Interviewer: The target is a carbonic anhydrase from Actinomycetes: MHHLIEHARTFSEKIADQREEFARLAQGQQPQALFISCSDSRVIPSMFTGARPGDLFELRTAGNIVPPYQGQTACGVAGSLEFAVHALQVPDIILCGHSHCGAVQGLLREQNVQTMPLVRRWLAKAGHRTRPDEPWQTQGLGEDTAAATQRHVLTQLEHLRSYPFIARRLESGRLRLHGWYYTVETGEVLFAVPGARAFRPL

The starting nanobody is: ELQLVESGGGLVQAGGSLTVSCAASGRTFSTYAMGWSRQAPGKERELVAVILTDGGTFYADTVKGRFTISRDNAKNTLYLQMNSLKPEDTAMYYCAATTPFGSIFDYWGQGTQVTVSG

Predicted complex (target, then binder):
């Protein structure tokens, strides 16, 4: 904890030679993309993309889960999507899964999450279970964590398309979707090949 | 702004061959990942083939070994060579494109009909 506090206390001094760039941030933001990723501590989007402050609007959830659209139901995910797409008009959404994802491991192996009822209910929103209160099932994910994570990314991309304000911008060409898979141990990033259910290096 | 126009569709007997083409205009063709999708009556659109900007290709299992996707960047033209055609290959064939490393096709042509009899 003290190392984080020490760096935070001196951060303003560390950026003193960048004062004009940071001062311009007070004028607003125009991010290049909405970046959706897991809350996993090993995933740092700005680090592996080289993004500067203002470049990414970030949304982080356990397992990079995007629930399907549920109409007027307010939640942090739906509100963040609406703000990024409607208010900020981001041209791109990146949905990034990662290797060794604890949430995907929980989707594959119930015992990993059996003592966490809120996590179990959240994982049910991933779209891979029939019902949250039935026997644990992982339809369409297979058994390999890496392959399951890549299929999970594709499912979350389909959930994004269920949002009417996203669907309209996709149809008009004002918005693009990207599926990424980040390997935490190597730093390699793969992207989803359109339509092929396959991933390739960037 | 990128525009895609397919041609070369028609009626072919089972076991025959056909090549469909897609002419691209409006932007630099070589910077796009390209693909073919098809839609049979009453069915959802399905991927047929993709060719990436680095030349890498992907095929649907149902056409692998029979179909070949290729591109000619000098002519701004995408091709699909279809061999050993089956009645199940009957569909409207659509040319599609996206930016490099895009995961969703953004640009679509109007389609060309391929009908396989027999």
């Amino acid at each position: 904890m003290h190392h984080l506090i020490e760096h935070a206390r001196t951060f303003s001094e560390k950026i003193a030679d960048q004062r004009e760039e940071f001062a311009r941030l007070a004028q607003g933001q125009q991010p290049q993309a909405l970046f959706i990723s897991c809350s996993d501590s090993r995933v740092i989007p700005s680090m592996f993309t080289g993004a500067r402050p203002g470049d990414l609007f970030e949304l982080r959830t356990a397992g990079n889960i995007v629930p399907p659209y549920q109409g007027q139901t307010a939640c942090g995910v739906a509100g963040s999507l609406e703000f990024a797409v409607h208010a900020l008009q981001v041209p791109d959404i990146i949905l990034c899964g990662h290797s060794h994802c604890g949430a995907v491991q929980g989707l594959l192996r119930e015992q990993n999450v059996q003592t966490m009822p809120l996590v179990r209910r959240w994982l049910a929103k991933a779209g891979h279970r029939t019902r949250p209160d039935e026997p644990w099932q992982t339809q369409g994910l297979g058994e390999d964590t890496a392959a399951a994570t890549q299929r999970h990314v594709l499912t979350q991309l389909e959930h994004l398309r269920s949002y009417p304000f996203i669907a309209r911008r996709l149809e008009s060409g004002r918005l693009r979707l990207h599926g990424w898979y980040y390997t935490v141990e190597t730093g390699e990033v793969l992207f989803a090949v359109p339509g092929a259910r396959a991933f390739r290096p960037l | 702004e990128l525009q895609l126009v397919e041609s070369g569709g028609g009626l072919v007997q089972a076991g025959g061959s056909l090549t469909v083409s897609c002419a691209a205009s409006g932007r630099t063709f070589s910077t796009y990942a390209m693909g073919w999708s098809r839609q049979a009556p009453g069915k959802e659109r399905e991927l047929v083939a993709v060719i990436l900007t680095d030349g890498g290709t992907f095929y649907a299992d149902t056409v692998k070994g029979r179909f070949t996707i290729s591109r000619d960047n000098a002519k701004n033209t995408l091709y699909l060579q279809m061999n050993s055609l089956k009645p199940e290959d009957t569909a409207m064939y659509y040319c599609a494109a996206t930016t490099p490393f895009g995961s969703i096709f953004d640009y679509w042509g109007q389609g060309t009909q391929v009908t396989v009899s027999g």

Every structure and outcome here is a computer prediction, not a lab measurement.

Does predicted binding rise with G102V/S103L, in the binder's CDR3 loop?

Designer: No, it falls sharply, and the starting design remains the reference. G102 only grazes the target, but S103 lies against target H178 and A192 and hydrogen-bonds to the backbone of L177, G179 and A192. The candidate cannot be placed reliably. Leucine may be too bulky for the serine's niche, though either substitution could be responsible.

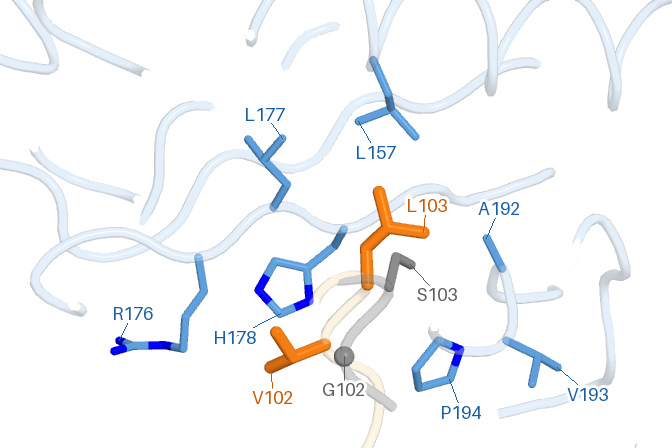
G102V/S103L near target L177, H178 and A192, with old side chains gray, new ones orange and target residues blue. Throughout, dashed lines are the polar contacts of just the one model drawn; the text counts only contacts that most of the models share.

Interviewer: Can T98A, also in CDR3, be regarded as beneficial?

Designer: Yes, it is predicted to help, and it becomes the reference. Threonine only brushes target P194, whereas alanine rests against it. A small nonpolar side chain probably fits the proline ring better than a branched, polar one.

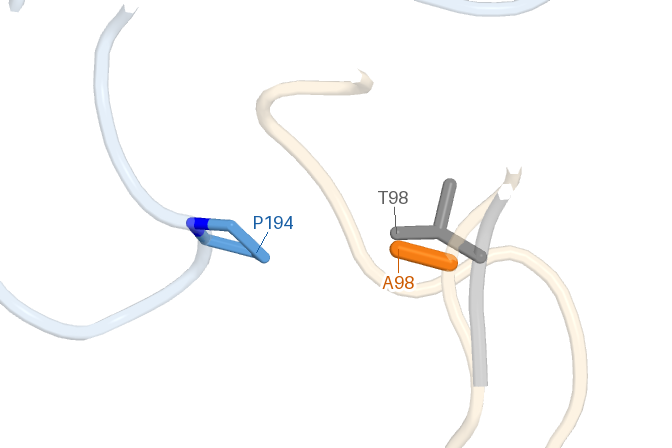
T98A beside target P194.

Interviewer: Is binding lost with I104F in CDR3?

Designer: Yes, predicted binding declines, so the reference stands. Isoleucine touches target L177. Phenylalanine keeps that contact and reaches L157 and R161 on a target helix, but binder T99 loses target R176. The larger ring may gain its contacts by shifting the rest of the loop.

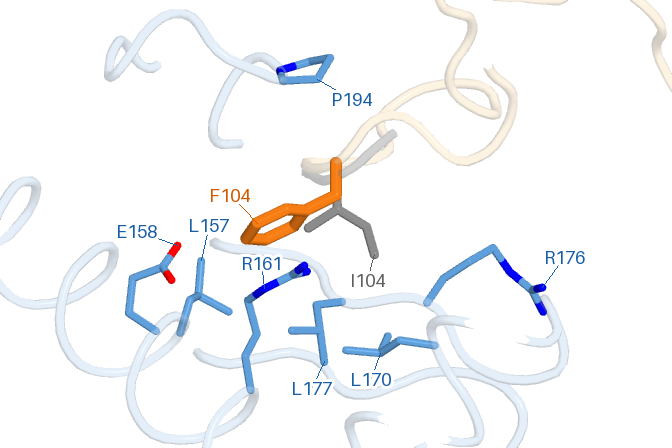
I104F among target L157, R161, R176 and L177.

Interviewer: Would F101Y/G102Y, in the same loop, make a stronger or weaker binder?

Designer: Neither; the prediction is comparable, and the pair is not kept. Y101 meets target F191 and L202 as phenylalanine does, and Y102 leans on target R176 and H178. Elsewhere, binder V50 gains target G195, but binder L47 loses target A196 and binder F58 loses target V193 and R200. The gains and losses may cancel.

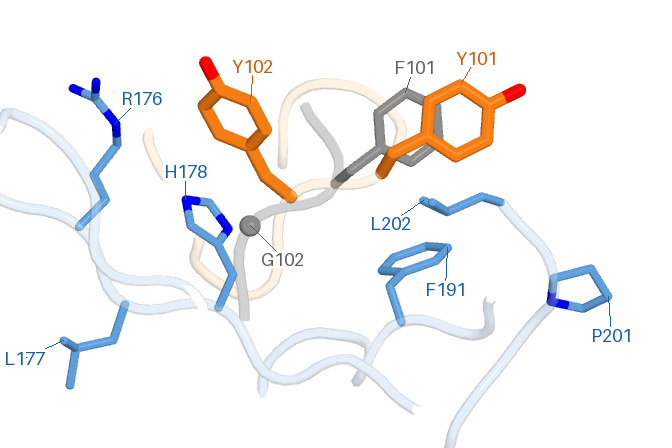
F101Y/G102Y with target R176, H178, F191 and L202.

Interviewer: Does binding rise after F58Y/F101G, in CDR2 and CDR3?

Designer: No, it is predicted to fall steeply, and the reference holds. Binder F58 covers target V193, A196, A198 and R200, while binder F101 meets target F191 and L202. No dependable arrangement emerges for the candidate. Glycine removes a hydrophobic ring and may loosen the loop, but this pair alone cannot assign blame.

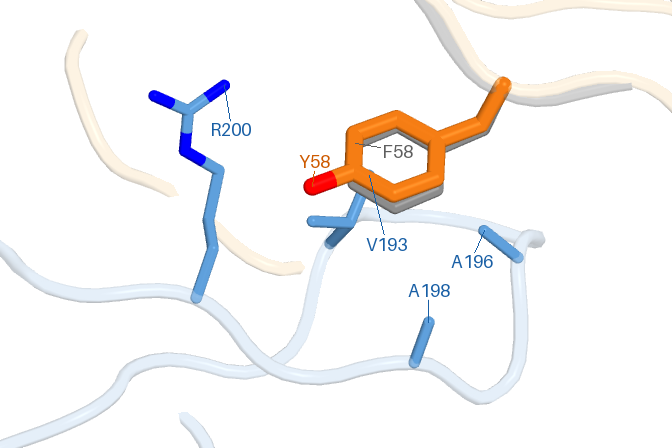
F58Y laid onto the earlier design's pose, near target V193, A196, A198 and R200.

Interviewer: Is S103M, in CDR3, beneficial for engaging the target?

Designer: No, it is highly detrimental in the prediction, and serine stays. With methionine, the binder finds no convincing placement. Serine sits close against the target's strands at L177, G179 and A192, where a long side chain without a hydroxyl probably lacks room and cannot replace its hydrogen bonds.

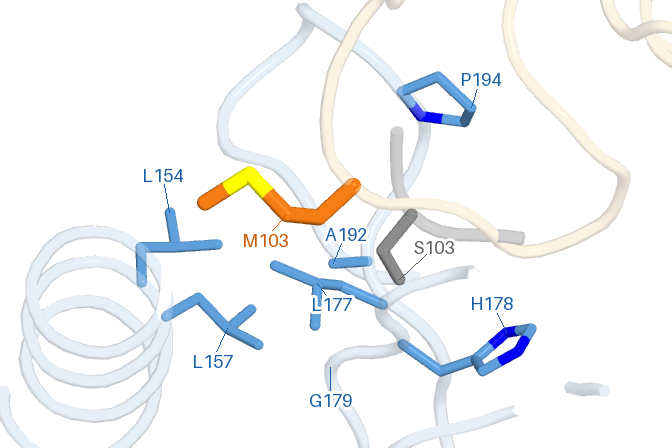
S103M near target L177, H178, G179 and A192.

Interviewer: Is binding lost with the CDR3 pair G102S/D106N?

Designer: No, predicted binding improves, making this the reference. S102 hydrogen-bonds to the backbone of target L177, which glycine only skims. Binder position 106 trades contact with target R176 for hydrogen bonds to the backbone of L170 and L175. Small, neutral polar groups seem to suit this exposed main chain, though neither substitution can take sole credit.

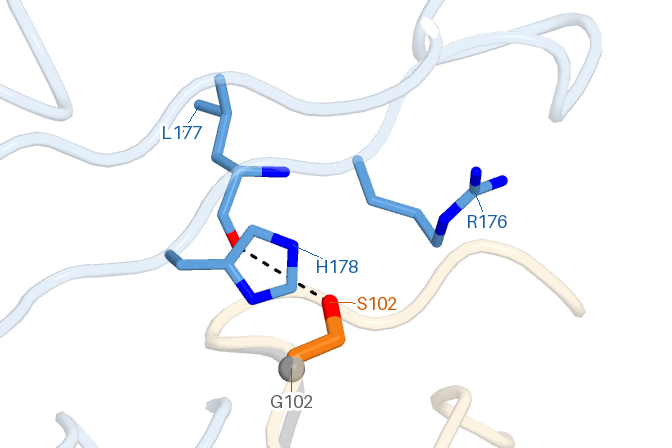
G102S beside target R176, L177 and H178.

Interviewer: With F58D/T99G, in CDR2 and CDR3, is the binder stronger or weaker?

Designer: Much weaker, as modelled, so both are dropped. D58 gives up the ring's patch around target V193 and A198 and scarcely reaches R197, while G99 lets go of target R176. Binder A33 gains target P194, but binder L47, V50 and S102 all lose contacts. A charge on a largely nonpolar patch and a floppier loop could both contribute.

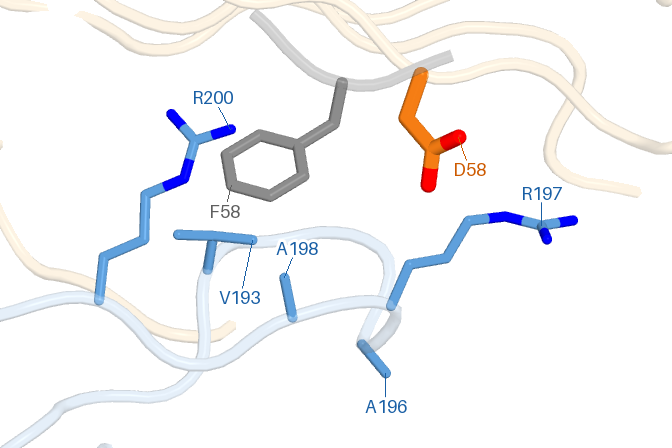
F58D near target V193, R197, A198 and R200.

Interviewer: Does binding rise after N106Y in CDR3?

Designer: No, computed binding falls, and asparagine stays. Tyrosine lies against target R176 and bonds to the backbone of L177, but forfeits the bonds to L170 and L175. The shorter amide apparently suits that part of the target better.

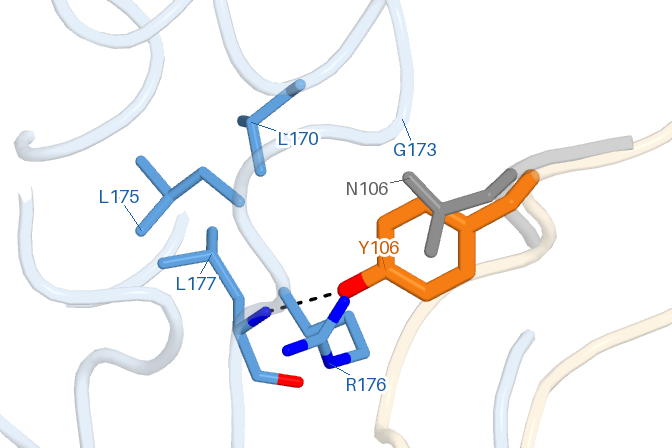
N106Y with target L170, L175, R176 and L177.

Interviewer: Can L52I, in CDR2, be counted as beneficial?

Designer: No, it is predicted to be inconsequential, and leucine remains. Both isomers touch target V193. Isoleucine loses target R200, and binder S102 loses its bond to target L177, which suggests that neither contact is essential.

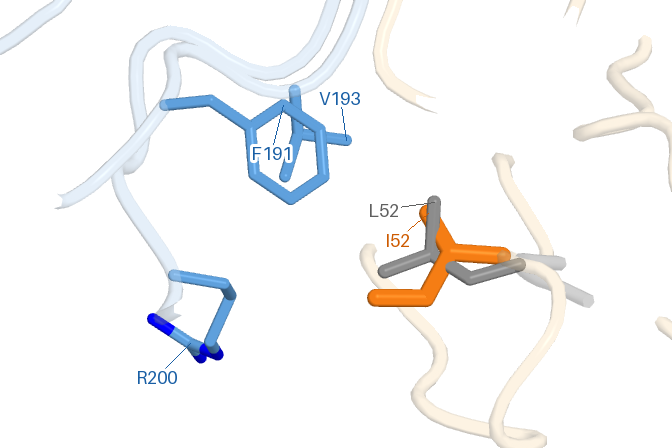
L52I beside target F191, V193 and R200.

Interviewer: Is binding lost with F29I/I104F, in CDR1 and CDR3?

Designer: No, the prediction shows a gain, and this becomes the reference. Binder position 29 has no lasting target contact with either side chain. F104 keeps target L170 and exchanges L177 for R161, whose flat, charged end can suit an aromatic ring. Yet I104F alone hurts the earlier reference. The difference could come from F29I or from having S102 and N106 nearby in the binder; the contacts don't settle it.

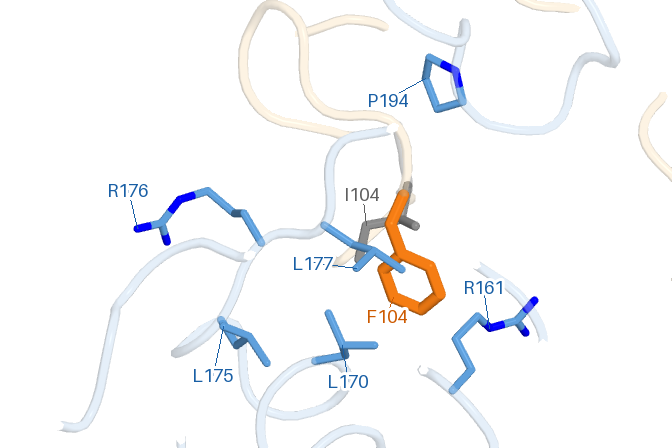
I104F near target R161, L170 and L177.

Interviewer: Would you call S103T/F105L, in CDR3, stronger or weaker?

Designer: Far weaker in the prediction, so the reference is unchanged. T103 keeps the bonds to target L177 and G179 and reaches L157 and G195, but loses the bond to A192. L105 retains target P194 and adds G195. Meanwhile, binder F104 picks up target L157, and both it and binder N106 lose target L170. Threonine's extra methyl or the missing ring may displace the loop.

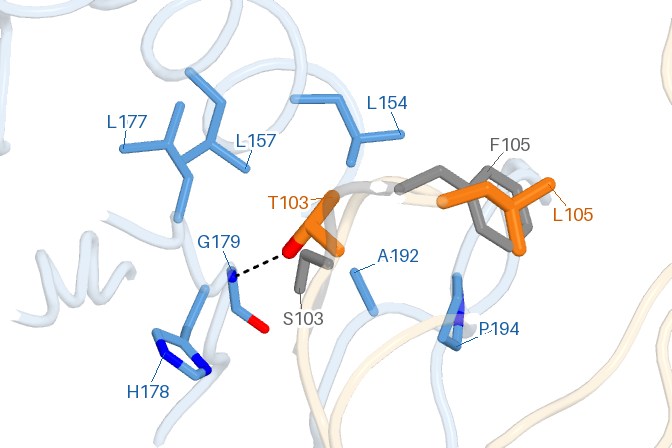
S103T/F105L among target L157, L177, A192 and P194.

Interviewer: Does binding rise with T99P in CDR3?

Designer: No, predicted binding stays flat, and threonine is retained. Both residues rest against target R176, so the hydroxyl seems dispensable, and the loop appears to tolerate proline's rigidity.

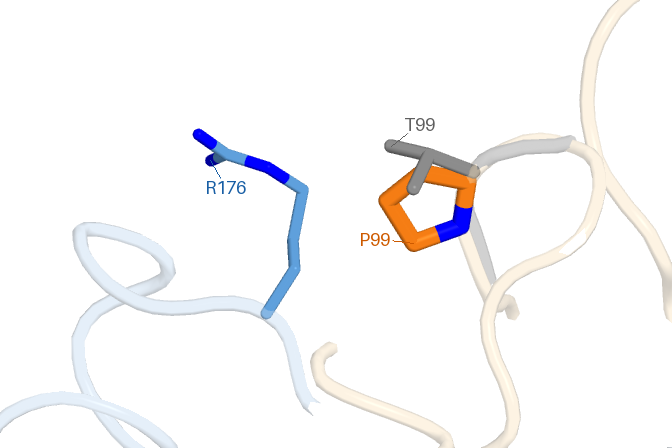
T99P beside target R176.

Interviewer: Is N106R, further along CDR3, beneficial?

Designer: No, it is predicted to be very detrimental and is not kept. Arginine still touches target G173, but bonds to the backbone of E171 and S172 instead of L170 and L175. Binder S102 loses its bond to target L177, and binder F104 moves from target L170 to L157. The long, charged side chain may pull its neighbours out of position.

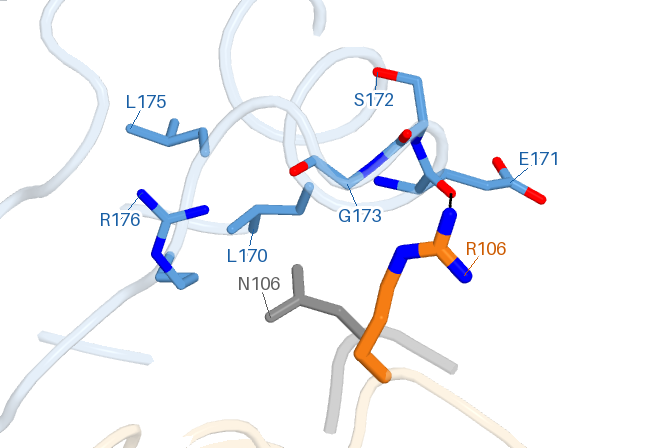
N106R with target L170, E171, S172 and L175.

Interviewer: Is binding lost with F58Y alone, in CDR2?

Designer: No, modelled binding is preserved, though without a gain the reference keeps phenylalanine. Tyrosine holds target V193 and A198 while losing A196 and R200, so either ring seems adequate. That points to F101G as the likelier cause of the F58Y/F101G decline, although the surrounding sequence differs.

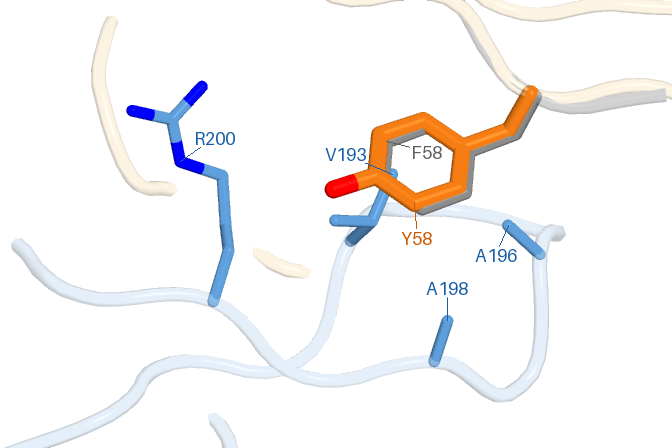
F58Y near target V193, A196, A198 and R200.

Interviewer: Which design comes out best overall?

Designer: The one carrying F29I/T98A/G102S/I104F/D106N. It has a confidently modelled interface and is predicted to bind far better than the start. Its sequence is: ELQLVESGGGLVQAGGSLTVSCAASGRTISTYAMGWSRQAPGKERELVAVILTDGGTFYADTVKGRFTISRDNAKNTLYLQMNSLKPEDTAMYYCAAATPFSSFFNYWGQGTQVTVSG

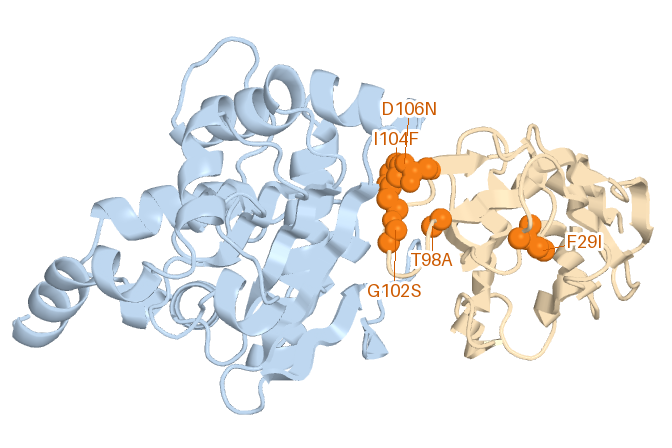
The whole final complex, with the target pale blue, the binder pale orange and the side chains that differ from the start as orange spheres.

Interviewer: What does this target want from a binder?

Designer: The predictions favor a CDR3 that hydrogen-bonds to the target's backbone through compact polar residues. Binder S103 is central, bonding to target L177, G179 and A192, with binder S102 alongside and N106 reaching target L170 and L175.

Around these, they favor nonpolar packing: binder A98 and F105 on target P194, an aromatic at binder 101 against target F191 and L202, and another at binder 58 over target V193 and A198. Binder L47, V50 and L52 add aliphatic contacts along the target loop from V193 to A196. Binder F104, against target R161 and L170, is favored only in the company of the other retained substitutions.

They argue against enlarging binder S103 or putting tyrosine or arginine at 106 and, on evidence from paired substitutions, against removing the rings at 58 and 101. New contacts are not enough in themselves, since several candidates gain some, disturb others and are predicted to bind worse.